Substitutions in a nanobody against a cation diffusion facilitator protein

The target is a cation diffusion facilitator family protein from Gammaproteobacteria.

Target sequence, possibly one domain of the protein: MLAFTAFLLARETKGLLIGEPAHAHVTDSLLRIAASDPDVRAANGVFTMQMGPNQVVAALSAEFEDSRTTPQIEACVGRIEAAAKQQHPELTALFIKPQTPETWRAQRAQIESGAKTE

Starting nanobody, numbered sequentially along the chain: QVQLVESGGGLVQPGGSLRLSCAASGSTGRVILSGWYRQAPGKQRELVAHITSDGSIEYADSVKGRFTISRDNAKNTVYLQMNSLKPEDTAVYYCNEQEEEDDDDGGGPTRIRTSWGQGTQVTVSS

Every structure and every effect on binding here comes from computational prediction, and none has been measured.

The first design makes G108→T in the binder's CDR3, where the glycine has no lasting contact with the target. For G108→T, predicted binding is about steady. The threonine only grazes target R108 and E112, and binder P109 gains contact with target I18, apparently to little effect. The starting sequence remains the baseline, the best design so far.

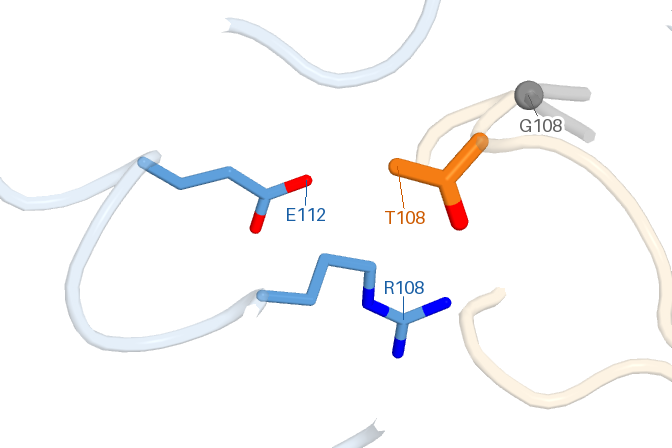
G108→T near target R108 and E112, with the old side chain gray, the new one orange and target residues blue. These views use one predicted model apiece and draw its polar contacts as dashes; the discussion ignores those that don't recur across predictions.

Next comes P109→I/I112→M in CDR3. Binder P109 rests against target R108, while I112 lies against the helical target residues L31, R32 and A35 and makes a backbone hydrogen bond with target A43. The variant shows poorer predicted binding and is dropped. It cannot be placed reliably on the target. Flexible methionine may fit the helix less well than isoleucine, but either substitution could be responsible.

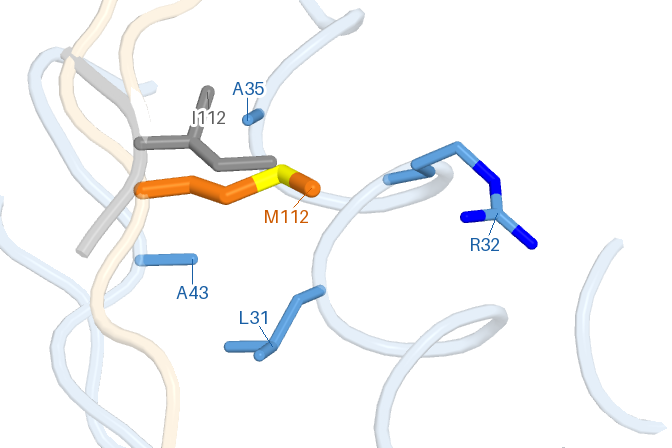
I112→M with target L31, R32, A35 and A43.

In D103→W/P109→T, also in CDR3, the aspartate only brushes target R105 and the proline leans on target R108. With this pair, the binder's modelled hold tightens, and the design becomes the baseline. Binder W103 spreads across target N44, P101, W104, R105 and R108, whereas T109 skims target G19, T27, L31 and G45. A broad aromatic ring suits proline, tryptophan and arginine neighbors, though the two substitutions are not tested apart.

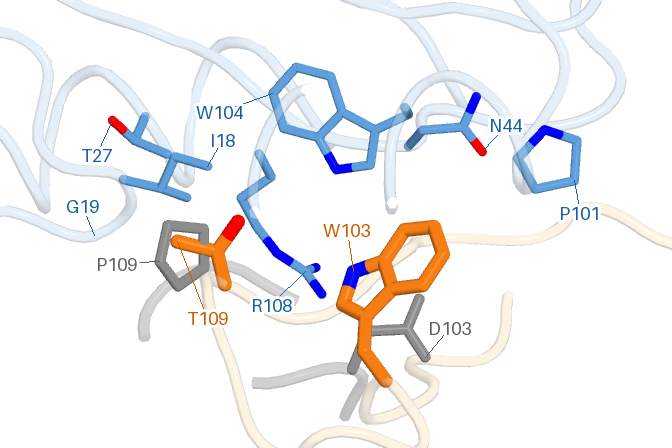
D103→W/P109→T with target I18, G19, T27, N44, P101, W104 and R108.

T109→I replaces that lightly engaged threonine. Following T109→I, the target is expected to be bound worse than by the baseline. The isoleucine settles against target R108, so a closer contact need not help. This polar loop may prefer threonine's hydroxyl, and T109 stays.

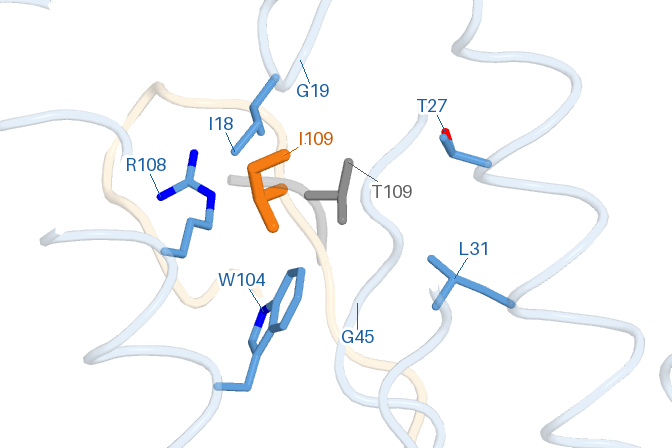
T109→I with target I18, G19, T27, L31, G45, W104 and R108.

T52→L changes a CDR2 residue that has no consistent target contact. For T52→L, computed binding is essentially level. The leucine does not reach the target either, which probably explains the indifference, although binder I112 loses contact with target R32. The baseline stands.

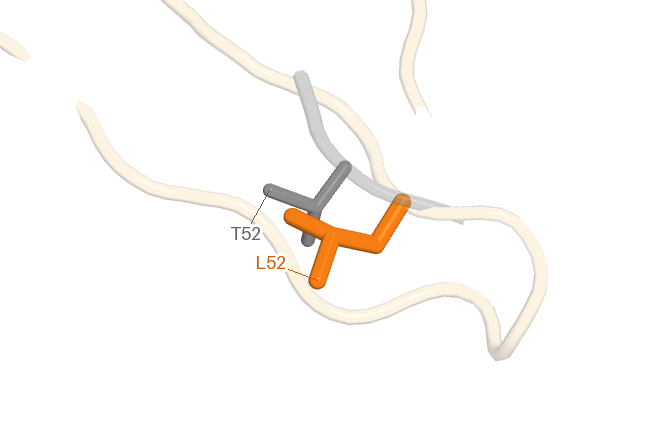
T52→L, with no target residue close enough to draw.

G108→A alters a binder glycine that now grazes target R108 and E112. The variant shows roughly unchanged predicted binding and is not adopted. Alanine makes no lasting contact. Like the threonine earlier, it suggests that this position contributes little.

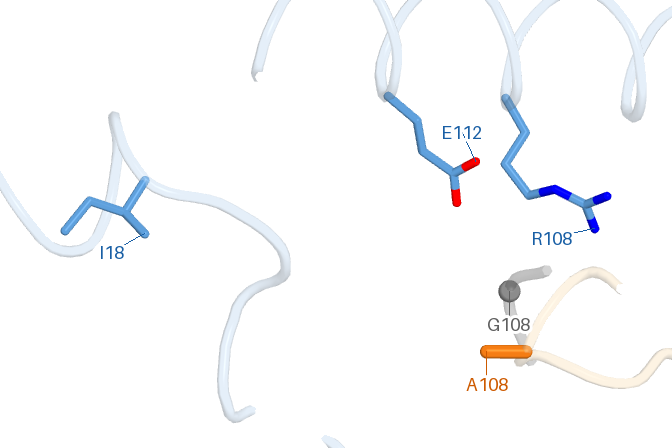
G108→A with target I18, R108 and E112.

W103→D/D104→Y removes the binder tryptophan covering the patch around target P101 and W104, along with an aspartate that forms a salt bridge to target R105. With these substitutions, the modelled hold loosens, so both are discarded. Binder D103 contacts target R105 and pairs with target R108, but Y104 finds no partner. The new salt bridge presumably cannot repay the combined loss of the ring and the old bridge.

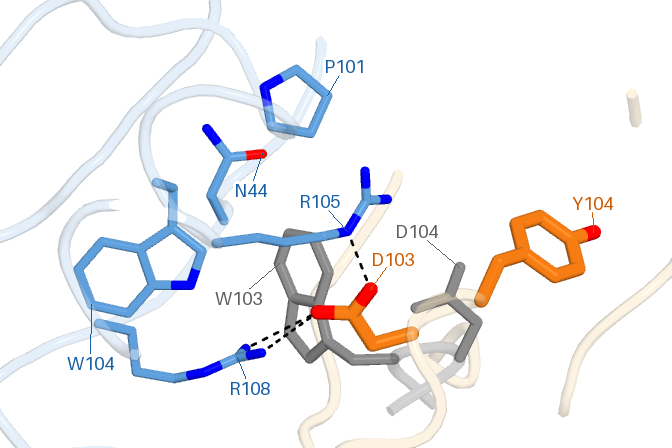
W103→D/D104→Y with target N44, P101, W104, R105 and R108.

R111→E reverses a charge in CDR3. The binder's arginine forms a salt bridge with target E63, hydrogen-bonds to target N44, and lies against N44 and P101. Following R111→E, the target is predicted to be bound far worse than by the baseline, and no dependable binding position emerges. A glutamate facing target E63 would turn attraction into repulsion, so the arginine, which is retained, looks like an anchor.

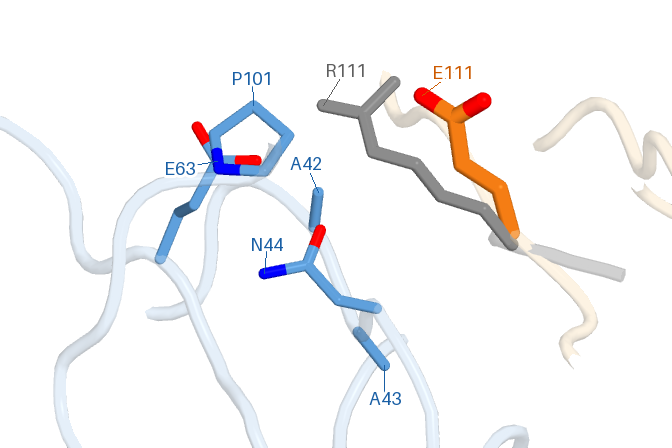
R111→E laid onto the earlier design's pose, with target A42, A43, N44, E63 and P101.

T114→A shortens a CDR3 threonine that hydrogen-bonds to the backbone of target A35 and pairs its own backbone with target R41. For T114→A, predicted binding is higher, giving a new baseline. Alanine keeps the backbone pairing and nestles against target A35. Binder framework residues Y37 and W116 gain a hydrogen bond and a contact, respectively, with target S36, while I112 leaves target R32. The smaller side chain may let the framework sit closer to the helix.

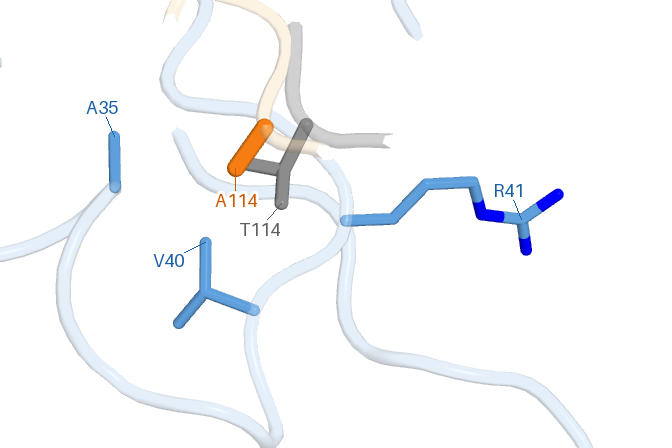
T114→A with target A35, V40 and R41.

The next design is W103→F/R113→G in CDR3. The tryptophan covers target N44, P101, W104 and R105, and the arginine rests on target A42. The variant shows poorer computed binding and is set aside. Phenylalanine no longer reaches target R105, glycine only skims target R41 and A42, and binder G107 loses its backbone hydrogen bond to target R108. Either the smaller ring or a floppier backbone between binder I112 and A114 could be the cause.

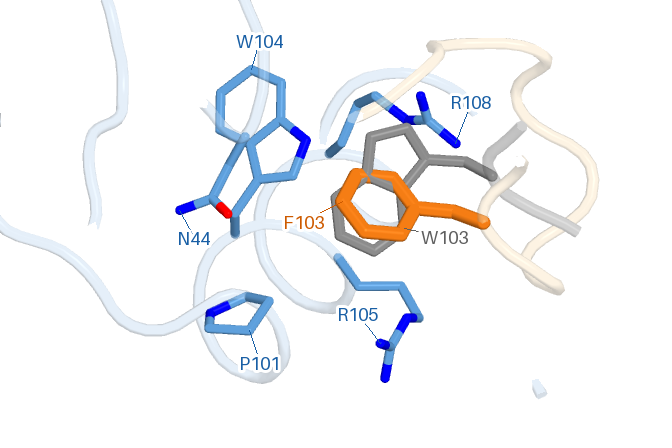
W103→F with target N44, P101, W104, R105 and R108.

In Q98→D/T109→Y, the CDR3 glutamine contacts target A35 and hydrogen-bonds to target S36, while the threonine now just brushes target R108. With this pair, the predicted hold loosens, and the baseline is kept. Binder Y109 lies against target R108 and E112, hydrogen-bonding to the latter, but the shorter D98 hardly reaches the helix. Binder Y37 and A114 also lose their contacts with target S36 and A35. Those losses may outweigh whatever tyrosine adds.

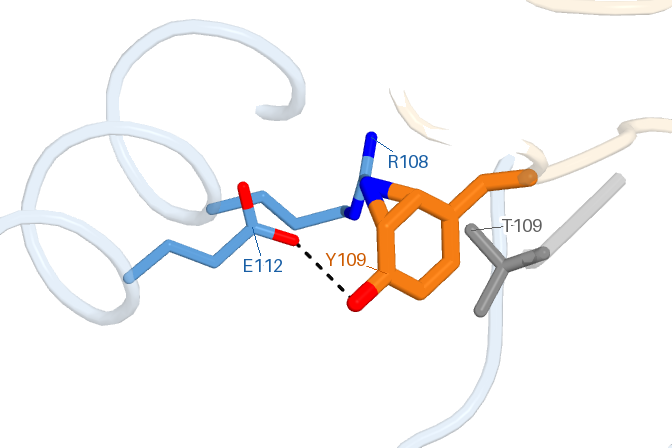
T109→Y with target R108 and E112.

A114→L enlarges the binder alanine that sits against target A35 and pairs with the backbone of target R41. Following A114→L, the target is expected to be bound far worse than by the baseline, so alanine stays. Leucine keeps both interactions, but binder Y37, R45 and G107 lose theirs with target S36, P38 and R108, respectively. Its branched, nonpolar bulk may disturb how the binder is seated.

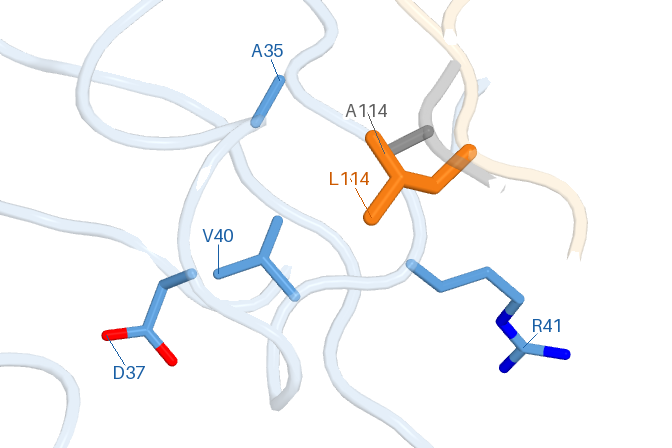
A114→L with target A35, D37, V40 and R41.

A114→Q replaces the same alanine beside target A35 and R41. For A114→Q, modelled binding is about steady, and the baseline is unchanged. Glutamine preserves the backbone pairing and hydrogen-bonds to the backbone of target A35, D37 and V40, while binder Y37, R45 and W116 lose contacts with target S36 and P38. Size alone therefore cannot explain the leucine result: a long side chain seems tolerable if it can satisfy these polar backbone groups.

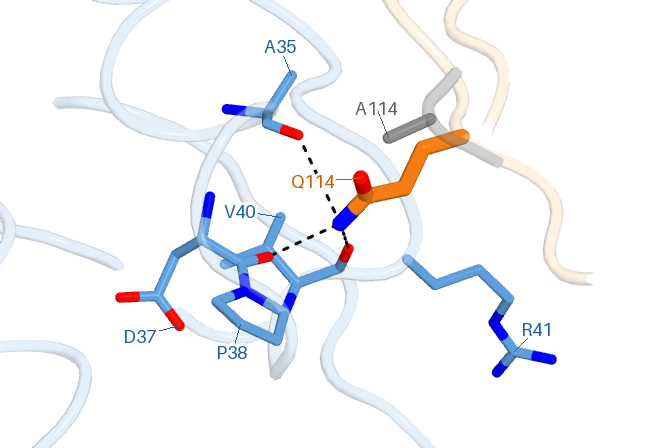
A114→Q with target A35, D37, P38, V40 and R41.

L33→N/N96→D changes a CDR1 leucine that grazes target R32 and a CDR3 asparagine that grazes target A35. The variant shows poorer predicted binding and is not kept. Binder N33 still brushes target R32, D96 has no lasting contact, and binder A114 and W116 slip off target A35 and S36. Losing a nonpolar side chain or adding a charge near the helix could each be costly.

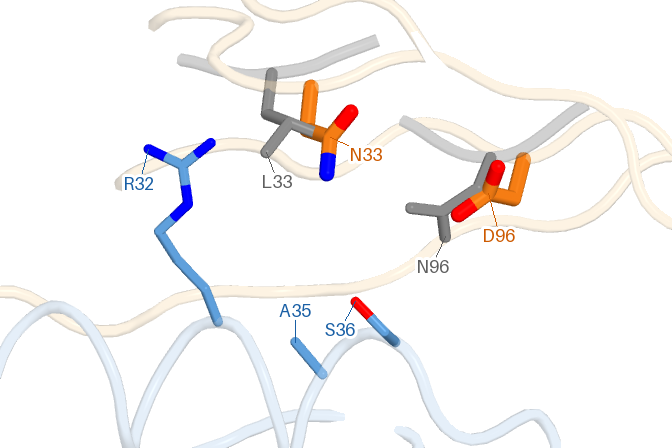
L33→N/N96→D with target R32, A35 and S36.

In I112→D/R113→L, the binder's isoleucine lies against target L31 and A35 and pairs with the backbone of target A43, and the arginine rests on target A42. With these substitutions, the computed hold loosens sharply, and the design is abandoned. No trustworthy complex is obtained. Burying aspartate against a nonpolar helix face is a plausible cause, though the leucine may contribute.

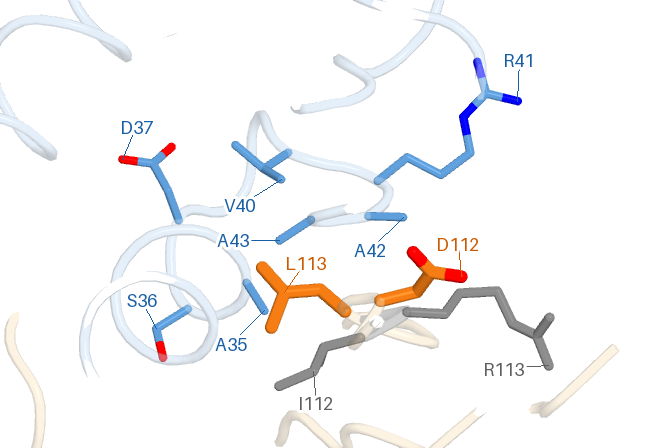
I112→D/R113→L laid onto the earlier design's pose, with target A35, S36, D37, V40, R41, A42 and A43.

R111→Q/I112→W replaces the binder arginine engaging target N44 and E63 and the isoleucine against target L31 and A35. Following this pair, the target is predicted to be bound far worse than by the baseline, which stays in place. The binder's position is again uncertain. Glutamine cannot form the salt bridge and tryptophan may crowd the helix, but their effects cannot be separated.

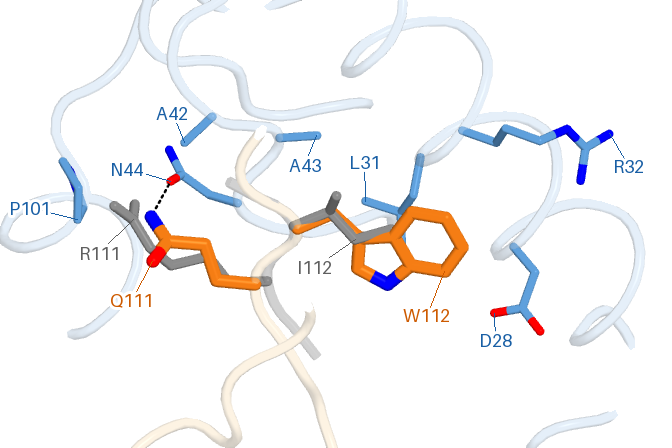
R111→Q/I112→W with target D28, L31, R32, A42, A43, N44 and P101.

R113→K exchanges the binder arginine on target A42 for another positive residue. For R113→K, predicted binding is about the same, and arginine is retained. Lysine touches target R41 and A42 only lightly, and binder W116 loses contact with target S36. Arginine's particular contact here seems dispensable.

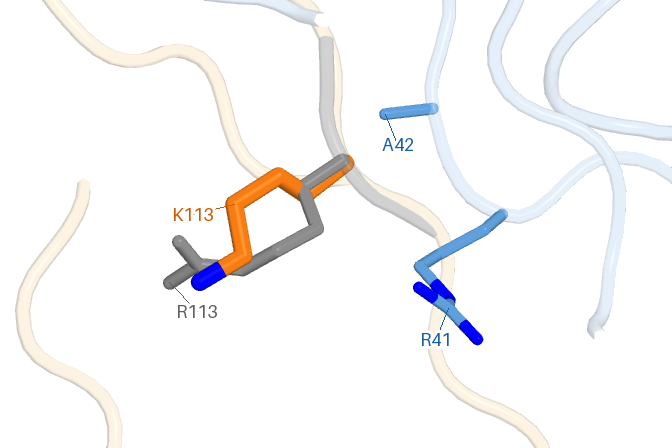
R113→K with target R41 and A42.

N96→H changes the CDR3 asparagine that grazes target A35. The variant shows much better predicted binding and becomes the baseline. Histidine itself only brushes target A35 and S36, so its contacts do not explain a gain of this size.

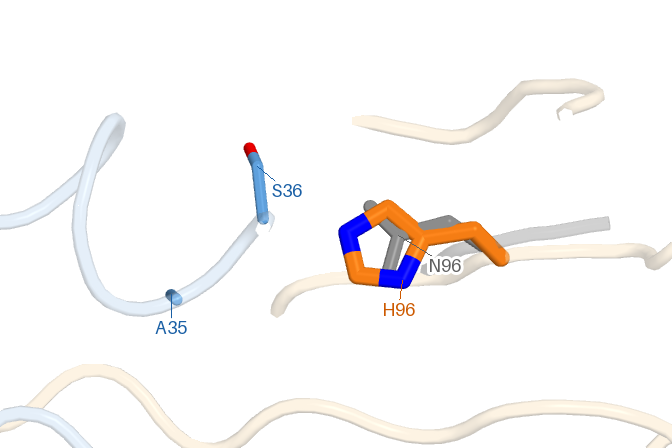
N96→H with target A35 and S36.

The best design overall carries N96→H/D103→W/P109→T/T114→A. It is predicted to bind far better than the starting nanobody, with a confidently modelled interface.

Final sequence: QVQLVESGGGLVQPGGSLRLSCAASGSTGRVILSGWYRQAPGKQRELVAHITSDGSIEYADSVKGRFTISRDNAKNTVYLQMNSLKPEDTAVYYCHEQEEEDWDDGGGTTRIRASWGQGTQVTVSS

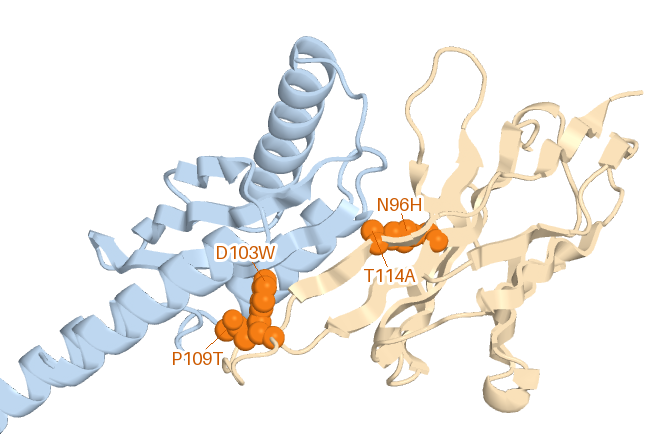
The whole final complex, with the target pale blue, the binder pale orange and side chains that differ from the start as orange spheres.

Against this target, the predictions favor an interface carried mainly by CDR3. Binder position 111 needs a positive side chain, here arginine, to meet target E63 and N44. Position 112 suits a medium-sized nonpolar residue such as isoleucine against target L31 and A35, and the backbones of binder 112 and 114 pair with target A43 and R41. Alanine is favored at 114, with glutamine about equal. The best design also lays a large aromatic, W103, across the patch around target P101 and W104, while binder D104 and D105 balance target R105 and R108.

Along the target helix from R32 to S36, the predictions favor histidine at binder position 96 and the retention of L33 and Q98, with framework Y37 bonding to target S36 and framework R45 and W116 resting on target P38. Binder positions 52 and 108 tolerate the substitutions tried, as 113 does lysine. The clearest things to avoid are a negative charge at 111, leucine at 114 and isoleucine at 109. Designs that replace I112 or W103, or put aspartate at 96 or 98, also fare worse in the predictions, though always alongside another substitution.